# Reading an Antibody Interface on a Bacterial CRM Domain

An exposed phenylalanine on a helix is the most distinctive feature of this site. It sits beside a strand that offers alanine, glutamine and leucine, making a greasy spot in a surface otherwise crowded with lysines, arginines and acids. The target is a CRM domain-containing protein from Bacteria, and the binder is an antibody Fv. All structures and binding outcomes here are computed by a model, not measured in a laboratory.

Target sequence: MPLTPKQKQTLKAQAHALHPIVLIGNNGFTDNVKKEIETGLEAHELIKIRMQQTDRESRKETFKMICDTVHAEAIQLVGKVGILYRESARKNKVKK

Starting binder, the first template: VH: QVQLKESGPGILQPSQTLSLTCSFSGFSESIDESLLSWIRQPSGKGLEWLAHIIGEDLTRYNPSLKSRLKISKDTSNNQVFLKITSVDTADTATYYCVQFYRGYWGQGTSVTVSS VL: DIVLTQSPGSLAVSLGQRATISCRASESLEMLDEYYLHWYQQKPGQPPKLLIYRASTRASGIPDRFSGSGSRTDFTLTINPVEADDVATYYCQQSNKTPYTFGAGTKLEIK

Folding the sequences together gives this model.
């Protein structure tokens, strides 16, 4: 079920104080970068990543493709910082 | 000034593989980070997006043709390629390469698949 | 797939008057606080030319008489005033979700 606008706004507010935990460098979206993003999502559910591309439209499409690859919701893209969310299977078991 | 030029076979027969090349001139480093796309247009008809590539290997394909399409890139020669396998007459069209965000389109290359 | 429905299919406008072209999407084109709907002009024998991107931003070199508006599913291209050079087919296109799709086009003529 896709996130509602209200849910997205709540997540944007929660992300405000976060710092990027993954940098997408000149080598792009490598297996190591993917693993870091997966680990961050599993541990925190809501994370920030930073991209290096200067072109805004290419950054948007890169961010979309990353989110699709890791099965995460694209919450916000501010400048070069993308905010993504995925429910954690670990937290899902505990929180129910 | 960035310019895009498509090249292809012009005419081919059904079941062959269509190979298209897009060459860039007016060299810019931002091209390597750009969304590069292939779009086709049958004569007198609308536009159909086929594929795009970002960076080295982030690719997407039109699912109506996905098993037949391969997009690839040669950064050192400033070229982007498209292959379409097992062509038929429905693949007859003008093929454009596009640097999407800047609105740069090549002049197009006409491809006819003759029966 | 996101379907884009353009209206009208063709349009005849007197020189100096306003032309309005509509594009309706089958689902919202909002993503990351932007609307991923673009407008192109195509003259016979030429590739499409980008006019407007992200609903309302004019592409480089496009005169002020071209403007875009709309949100979510309903978008409009406005040409005001229409000039003789504007005779062309106009397409909307979405890049919100792959496959990227185009409207069927609107042919603008001078009456």
């Amino acid at each position: 079920m896709p996130l509602t606008p209200k849910q997205k706004q709540t997540l944007k507010a929660q992300a405000h104080a976060l710092h990027p935990i993954v940098l997408i460098g000149n080598n792009g979206f490598t297996d190591n970068v993917k693993k870091e993003i997966e680990t961050g999502l599993e541990a925190h559910e809501l994370i920030k990543i930073r991209m290096q591309q200067t072109d805004r439209e290419s950054r948007k499409e890169t961010f979309k493709m990353i989110c699709d690859t890791v099965h995460a919701e694209a919450i916000q893209l501010v400048g070069k910082v993308g905010i993504l969310y995925r429910e954690s299977a670990r937290k899902n078991k505990v929180k129910k | 000034q960035v310019q895009l030029k498509e090249s292809g076979p012009g005419i081919l027969q059904p079941s062959q593989t269509l190979s298209l090349t897009c060459s860039f001139s007016g060299f810019s480093e931002s091209i390597d980070e750009s969304l590069l796309s292939w779009i086709r247009q049958p004569s007198g008809k609308g536009l159909e997006w086929l594929a795009h590539i970002i960076g080295e290997d982030l690719t997407r394909y039109n699912p109506s043709l996905k098993s037949r399409l391969k997009i690839s890139k040669d950064t050192s020669n400033n070229q982007v390629f498209l292959k379409i396998t097992s062509v038929d007459t429905a693949d007859t069209a003008t093929y454009y390469c596009v640097q999407f965000y800047r609105g740069y389109w090549g002049q197009g290359t006409s491809v006819t698949v003759s029966s | 797939d996101i379907v884009l429905t353009q209206s009208p299919g063709s349009l005849a406008v007197s020189l100096g008057q306003r032309a309005t072209i509509s594009c309706r999407a089958s689902e919202s084109l909002e993503m990351l606080d932007e609307y991923y709907l673009h407008w192109y002009q195509q003259k016979p024998g030429q590739p499409p030319k980008l006019l407007i991107y992200r609903a309302s931003t004019r592409a480089s070199g496009i005169p002020d008489r071209f403007s875009g508006s709309g949100s979510r599913t309903d978008f409009t291209l406005t040409i005001n005033p229409v000039e003789a050079d504007d005779v062309a087919t106009y397409y909307c296109q979405q890049s919100n979700k792959t496959p990227y799709t185009f409207g069927a086009g609107t042919k603008l003529e001078i009456k």

Binder residues carry the prefix H: or L: for the heavy or light chain, numbered sequentially along each chain; residues without a prefix belong to the target. The phenylalanine is Phe63, and in the starting model L:Leu32 packs against it and against Ala74, Gln76 and Leu77. Around this spot, Lys12, Lys60 and Lys64 supply positive charge, while Asp55, Glu57, Glu61 and Asp68 supply negative charge.

Each mutant is compared with the template, the best design so far, and replaces it only if it scores higher.

## 1. L:Tyr36 to Ile

What happens when this CDR-L1 aromatic becomes a smaller, aliphatic side chain?

Prediction: the swap is predicted to impair binding, so the template stays. L:Tyr36 packs on the target's Lys60. With isoleucine, the model gives no reliable placement to compare. A plausible reason is that isoleucine offers less surface to cover the long lysine chain.

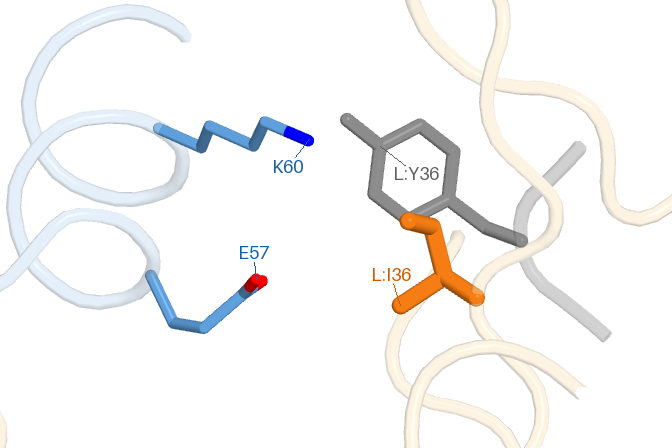
L:Tyr36 to Ile, with the old side chain in gray, the new one in orange and the target's Glu57 and Lys60 in blue. Throughout, dashed lines are the polar contacts of just the one model drawn; the text counts only contacts that most of the models share.

## 2. L:Asp33 to Tyr

Can a large aromatic stand in for an acid in CDR-L1?

Prediction: this mutant scores far below the template, which is kept. L:Asp33 forms a salt bridge with the target's Lys12. Tyrosine has no negative charge to offer that lysine, which probably contributes to the loss, although the mutant's own pose is too uncertain to read.

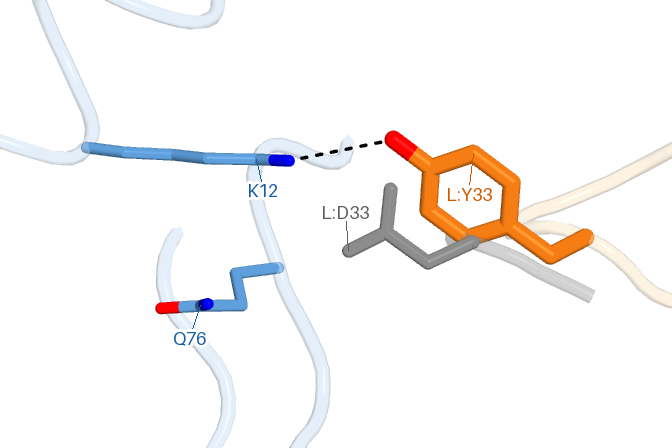
L:Asp33 to Tyr, shown with the target's Lys12 and Gln76.

## 3. L:Tyr100 to Phe

How much depends on the hydroxyl of this CDR-L3 tyrosine?

Prediction: affinity is expected to stay about the same, and the template is unchanged. L:Tyr100 hydrogen-bonds to the target's Glu61. Phenylalanine cannot make that bond but still packs on Glu61, and the retained ring contact may offset the lost polar one.

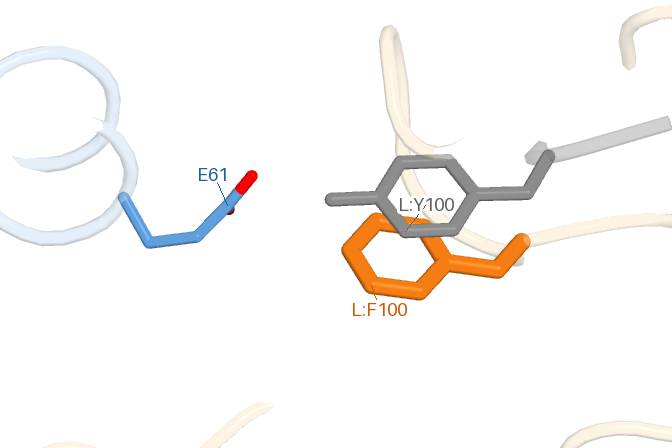
L:Tyr100 to Phe, shown with the target's Glu61.

## 4. L:Tyr100 to Gln

What if the same position loses its ring but keeps a polar group?

Prediction: the mutant scores level with the template, which remains in place. The bond to Glu61 disappears, and glutamine finds no steady partner on the target. Other contacts shift too: L:Glu34 loses its salt bridge with Arg56, while H:Leu58 gains packing on Thr69. Taken with the phenylalanine mutant, this suggests that the Glu61 hydrogen bond matters little to the score.

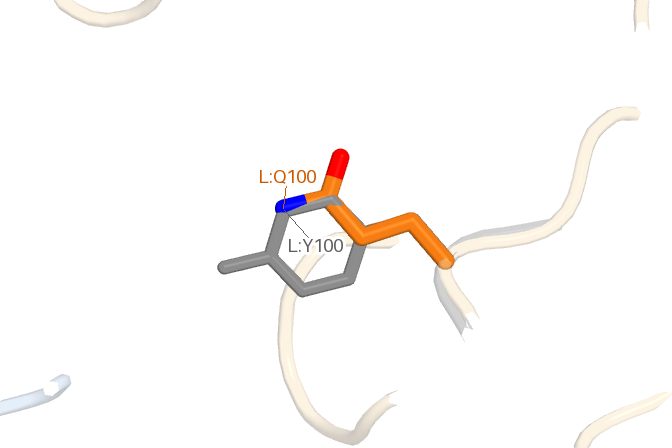
L:Tyr100 to Gln, with the old binder laid onto the new pose and no target residue close enough to be drawn.

## 5. H:Glu33 to Leu

Does this CDR-H1 position need its acid?

Prediction: binding is expected to be essentially unaffected, so the swap is not carried forward. H:Glu33 packs on the target's Gln53, its side chain hydrogen-bonds to the backbone of Thr54, and its own backbone bonds to Ser58. Leucine gives up the Thr54 bond but keeps the other two contacts. Those survivors may be why the change costs so little, since neither requires a charged side chain.

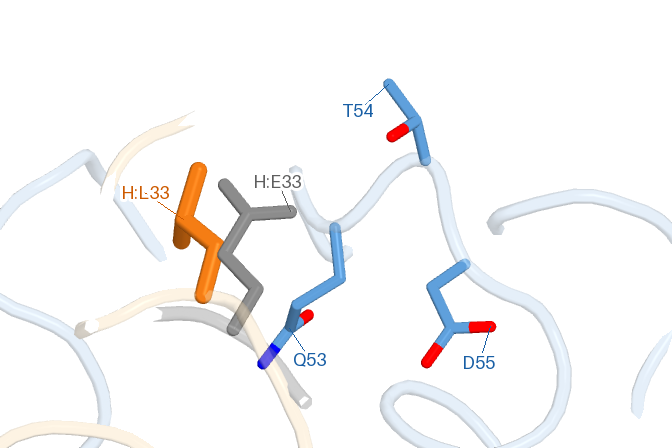
H:Glu33 to Leu, shown with the target's Gln53, Thr54 and Asp55.

## 6. L:Asp33 to Leu

The tyrosine tried here was bulky. Does a smaller, nonpolar residue fare differently?

Prediction: the swap is predicted to weaken binding greatly, and the template stands. The salt bridge from L:Asp33 to Lys12 is again the contact at stake, and again the mutant has no trustworthy pose. Tyrosine and leucine differ in size and aromaticity but share the lack of a negative charge, so the missing charge is the likelier common cause.

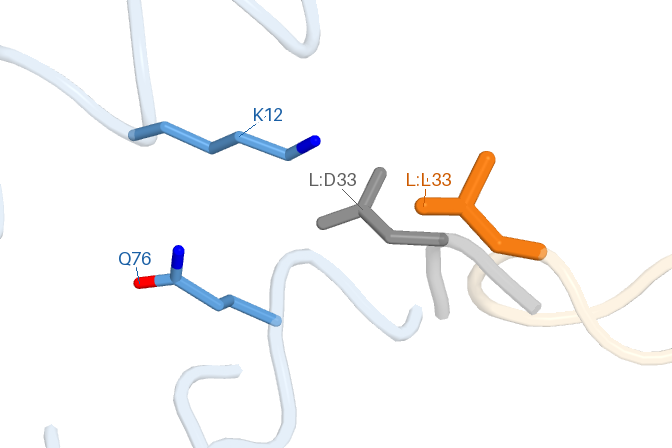
L:Asp33 to Leu, shown with the target's Lys12 and Gln76.

## 7. L:Ser95 to Tyr

Is there room for a large side chain at this CDR-L3 serine?

Prediction: affinity is expected to be sharply reduced; the template is retained. The backbone of L:Ser95 hydrogen-bonds to the target's Lys60 and Lys64. No dependable pose emerges for tyrosine. Its bulk may disturb the close approach that those backbone bonds need.

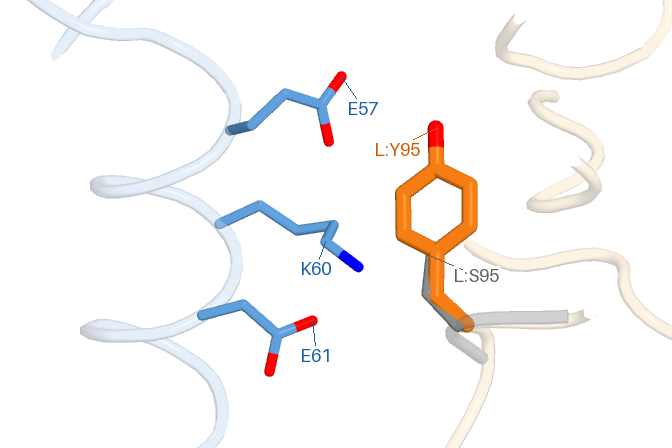
L:Ser95 to Tyr, with the mutant laid onto the earlier design's pose beside the target's Glu57, Lys60 and Glu61.

## 8. L:Ser95 to Thr

What if the same serine grows only slightly?

Prediction: the mutant is about equal to the template in modelled binding, and the template stays. The backbone bond to Lys64 persists, while the one to Lys60 is lost. L:Glu34 also loses its salt bridge with Arg56. Threonine is much smaller than tyrosine, which fits the idea that bulk is the problem at this position.

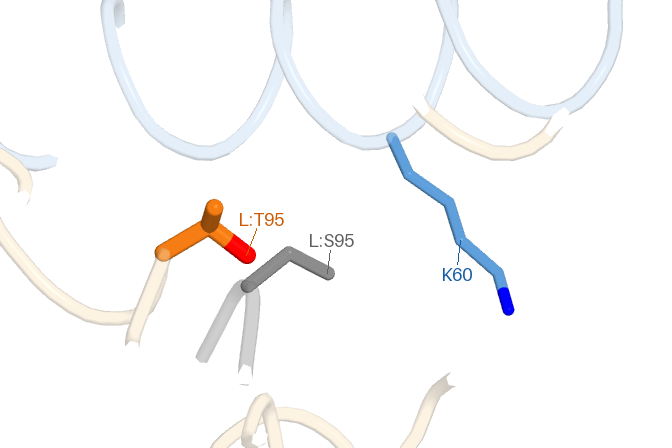
L:Ser95 to Thr, shown with the target's Lys60.

## 9. L:Arg54 to Met

Can a long, uncharged chain replace this CDR-L2 arginine?

Prediction: the mutant scores below the template, which is kept. L:Arg54 packs on the target's Arg56 and Glu57 and forms a salt bridge with Glu57, despite the like charge of Arg56 nearby. Methionine's pose is unclear, but it cannot pair with Glu57 through charge, a likely part of the cost.

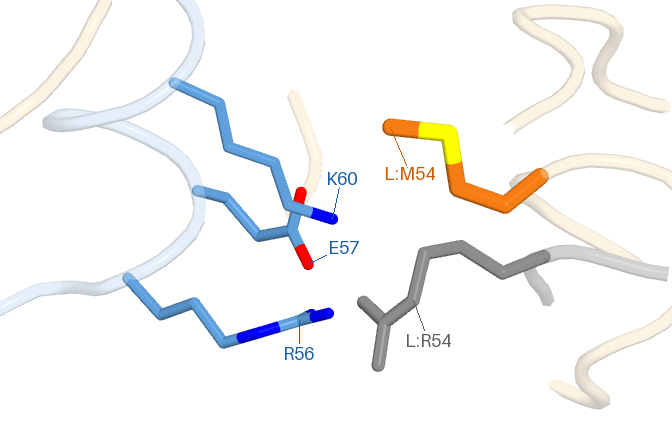
L:Arg54 to Met, shown with the target's Arg56, Glu57 and Lys60.

## 10. H:Asp57 to Val

What does trading an acid for a small nonpolar residue do in CDR-H2?

Prediction: the swap is predicted to improve binding, and this mutant becomes the new template. H:Asp57 has no steady contact with the target; H:Val57 only grazes Phe29 and Asp31. Contacts this thin do not fully explain the gain, but removing a negative charge near Asp31 may help.

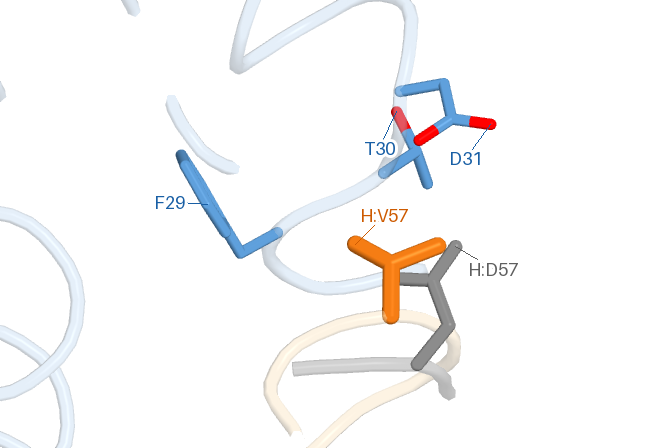
H:Asp57 to Val, with the old binder laid onto the new pose beside the target's Phe29, Thr30 and Asp31.

## 11. H:Gly55 to Asn

With H:Val57 in place, what does a side chain add at a neighboring glycine?

Prediction: predicted affinity increases by a large margin, and the swap is carried forward alongside H:Val57. Glycine makes no steady contact here, whereas the asparagine side chain hydrogen-bonds to the backbone of the target's Phe29. H:Val57 now packs on Asp31, and H:Leu58 on Ile66, while the bond from L:Tyr100 to Glu61 is lost. The new polar side chain, able to bond where glycine could not, is a reasonable source of the gain.

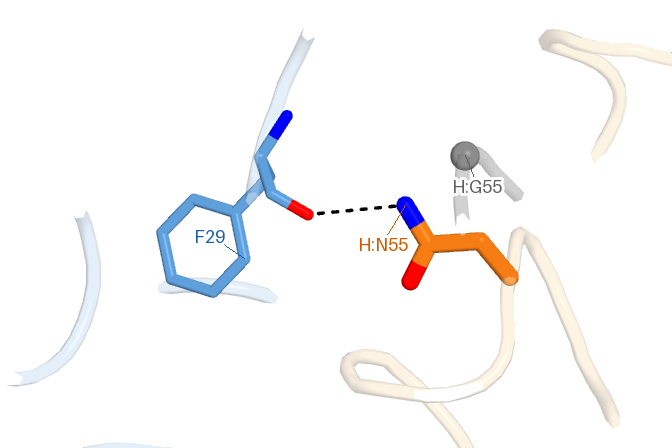
H:Gly55 to Asn, shown with the target's Phe29.

## 12. L:Met31 to Leu

Does one nonpolar side chain serve as well as another here in CDR-L1?

Prediction: no real change in affinity is expected, so methionine stays in the template. L:Met31 packs on the target's Lys64 and Ala74; leucine keeps Lys64 but loses Ala74. The two side chains are similar in size and polarity, which may explain the tie.

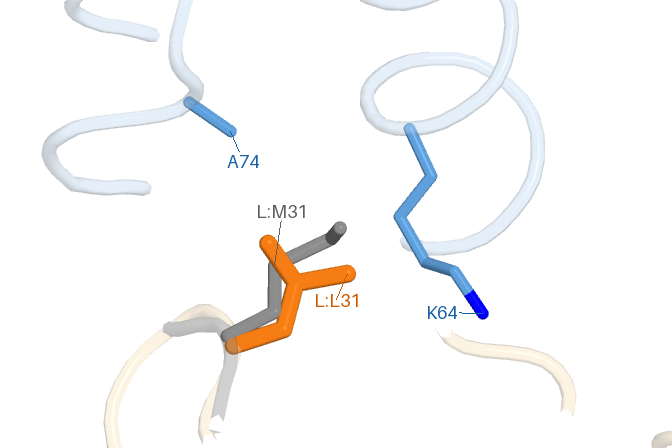
L:Met31 to Leu, shown with the target's Lys64 and Ala74.

## 13. H:Asn55 to Glu

Will a longer, acidic side chain do the work of the asparagine?

Prediction: this mutant scores far below the template, and asparagine is kept. Yet the glutamate side chain still hydrogen-bonds to the backbone of Phe29, so that contact cannot account for the fall. H:Val57 loses its packing on Thr30 and Asp31, and H:Leu35 its packing on Met65. The added negative charge may be unwelcome so near Asp31.

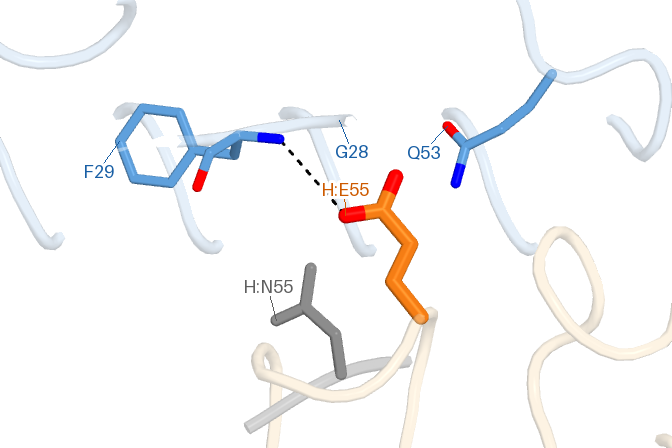
H:Asn55 to Glu, with the old binder laid onto the new pose beside the target's Gly28, Phe29 and Gln53.

## 14. H:Asp32 to Asn

Does removing a charge matter at this CDR-H1 position?

Prediction: the mutant scores about the same as the template, which does not change. Neither side chain has a steady contact with the target, so a neutral result is unsurprising.

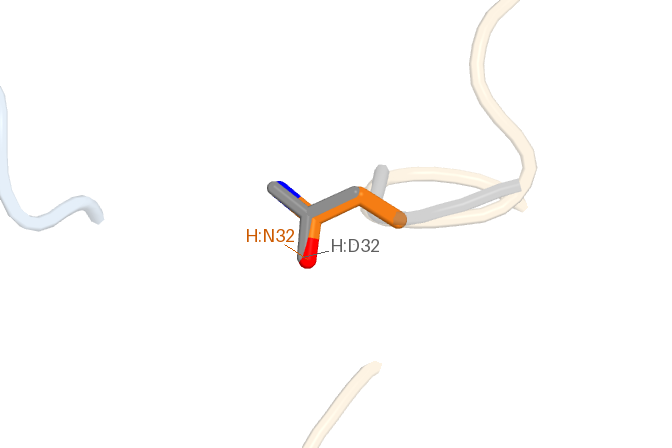
H:Asp32 to Asn, with no target residue close enough to be drawn.

## 15. H:Tyr101 to Glu

What if the CDR-H3 tyrosine becomes an acid beside other acids?

Prediction: predicted affinity barely moves, and the tyrosine remains. H:Tyr101 packs on the target's Glu57, Ser58 and Glu61. Glutamate keeps only the Glu61 packing and places a like charge close to it. That looks unfavorable, and the contacts do not explain why the score holds.

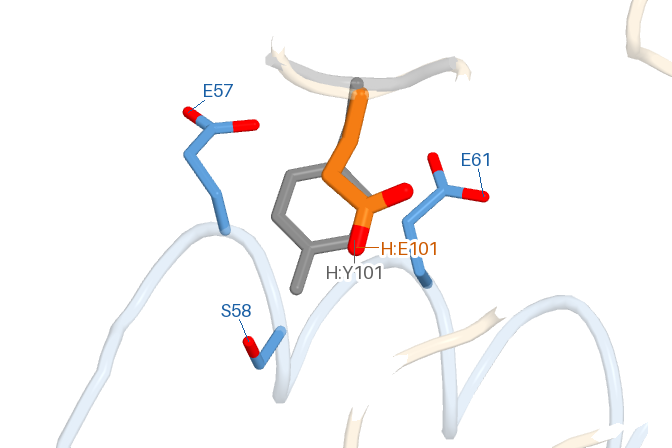
H:Tyr101 to Glu, shown with the target's Glu57, Ser58 and Glu61.

## 16. H:Thr59 to Gly

How much does this CDR-H2 side chain contribute?

Prediction: binding is expected to remain about level, leaving the template as it was. Threonine makes only marginal contact with the target's Met65, and so does glycine. There was little side-chain contact to lose.

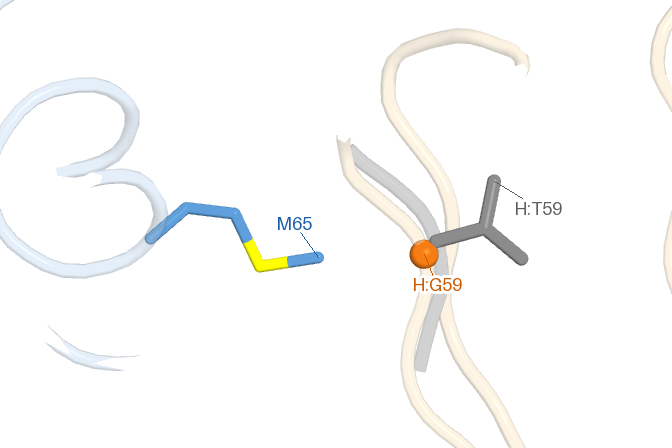
H:Thr59 to Gly, shown with the target's Met65.

## 17. H:His52 to Tyr

Can a larger aromatic improve on histidine in CDR-H2?

Prediction: the swap is predicted to impair binding severely, so histidine stays. Both residues pack on the target's Met65, but the losses lie elsewhere: H:Leu35 leaves Met65, H:Ile54 leaves Thr62, and H:Asn55 loses its bond to the backbone of Phe29. Tyrosine's extra size may push neighboring residues out of place.

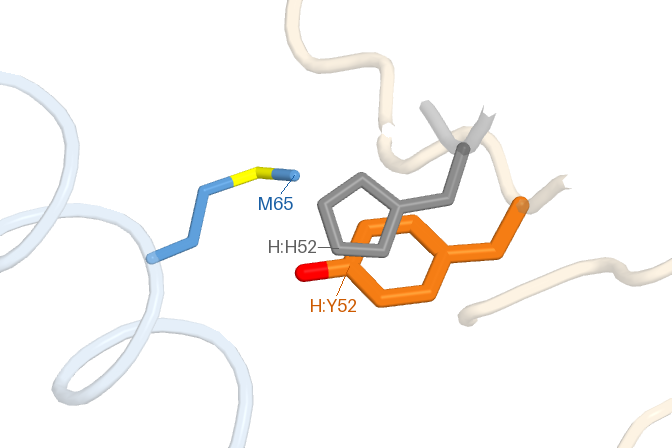
H:His52 to Tyr, shown with the target's Met65.

## What this target wants from a binder

The best design overall is the mutant carrying H:Asp57 to Val and H:Gly55 to Asn. It scores far above the starting binder, with a moderately confident modelled interface.

Final binder: VH: QVQLKESGPGILQPSQTLSLTCSFSGFSESIDESLLSWIRQPSGKGLEWLAHIINEVLTRYNPSLKSRLKISKDTSNNQVFLKITSVDTADTATYYCVQFYRGYWGQGTSVTVSS VL: DIVLTQSPGSLAVSLGQRATISCRASESLEMLDEYYLHWYQQKPGQPPKLLIYRASTRASGIPDRFSGSGSRTDFTLTINPVEADDVATYYCQQSNKTPYTFGAGTKLEIK

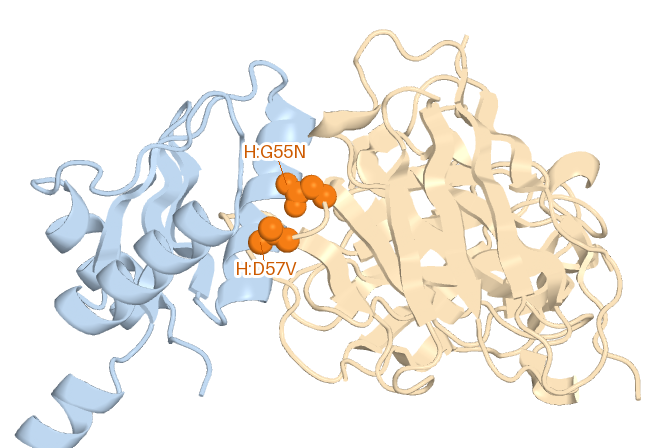
The whole final complex, with the target in pale blue, the binder in pale orange and the side chains that differ from the start as orange spheres.

On the heavy chain, the predictions favor a neutral CDR-H2 tip near Phe29 and Asp31: asparagine at H:55, where glycine and glutamate both score far lower, and valine rather than aspartate at H:57. Histidine is strongly preferred to tyrosine at H:52, close to Met65.

On the light chain, they favor an acid at L:33 for Lys12, arginine at L:54 for Glu57, and tyrosine over isoleucine at L:36 near Lys60. L:95 should stay small, since threonine is tolerated and tyrosine is not.

Other positions look forgiving in the swaps tried: H:32, H:33, H:59, H:101, L:31 and L:100. L:Leu32 on Phe63, and the salt bridges from H:Arg60 to Asp68 and H:Arg102 to Asp55, look useful in the final model but were never tested by a swap.

The predictions therefore advise against removing the charges that pair with Lys12 and Glu57, adding an acid at H:55, or forcing bulk into L:95 or H:52. A visible contact is not proof of importance: the L:Tyr100 bond to Glu61 could go at little predicted cost, while H:Glu55 kept its bond to Phe29 and still scored far worse.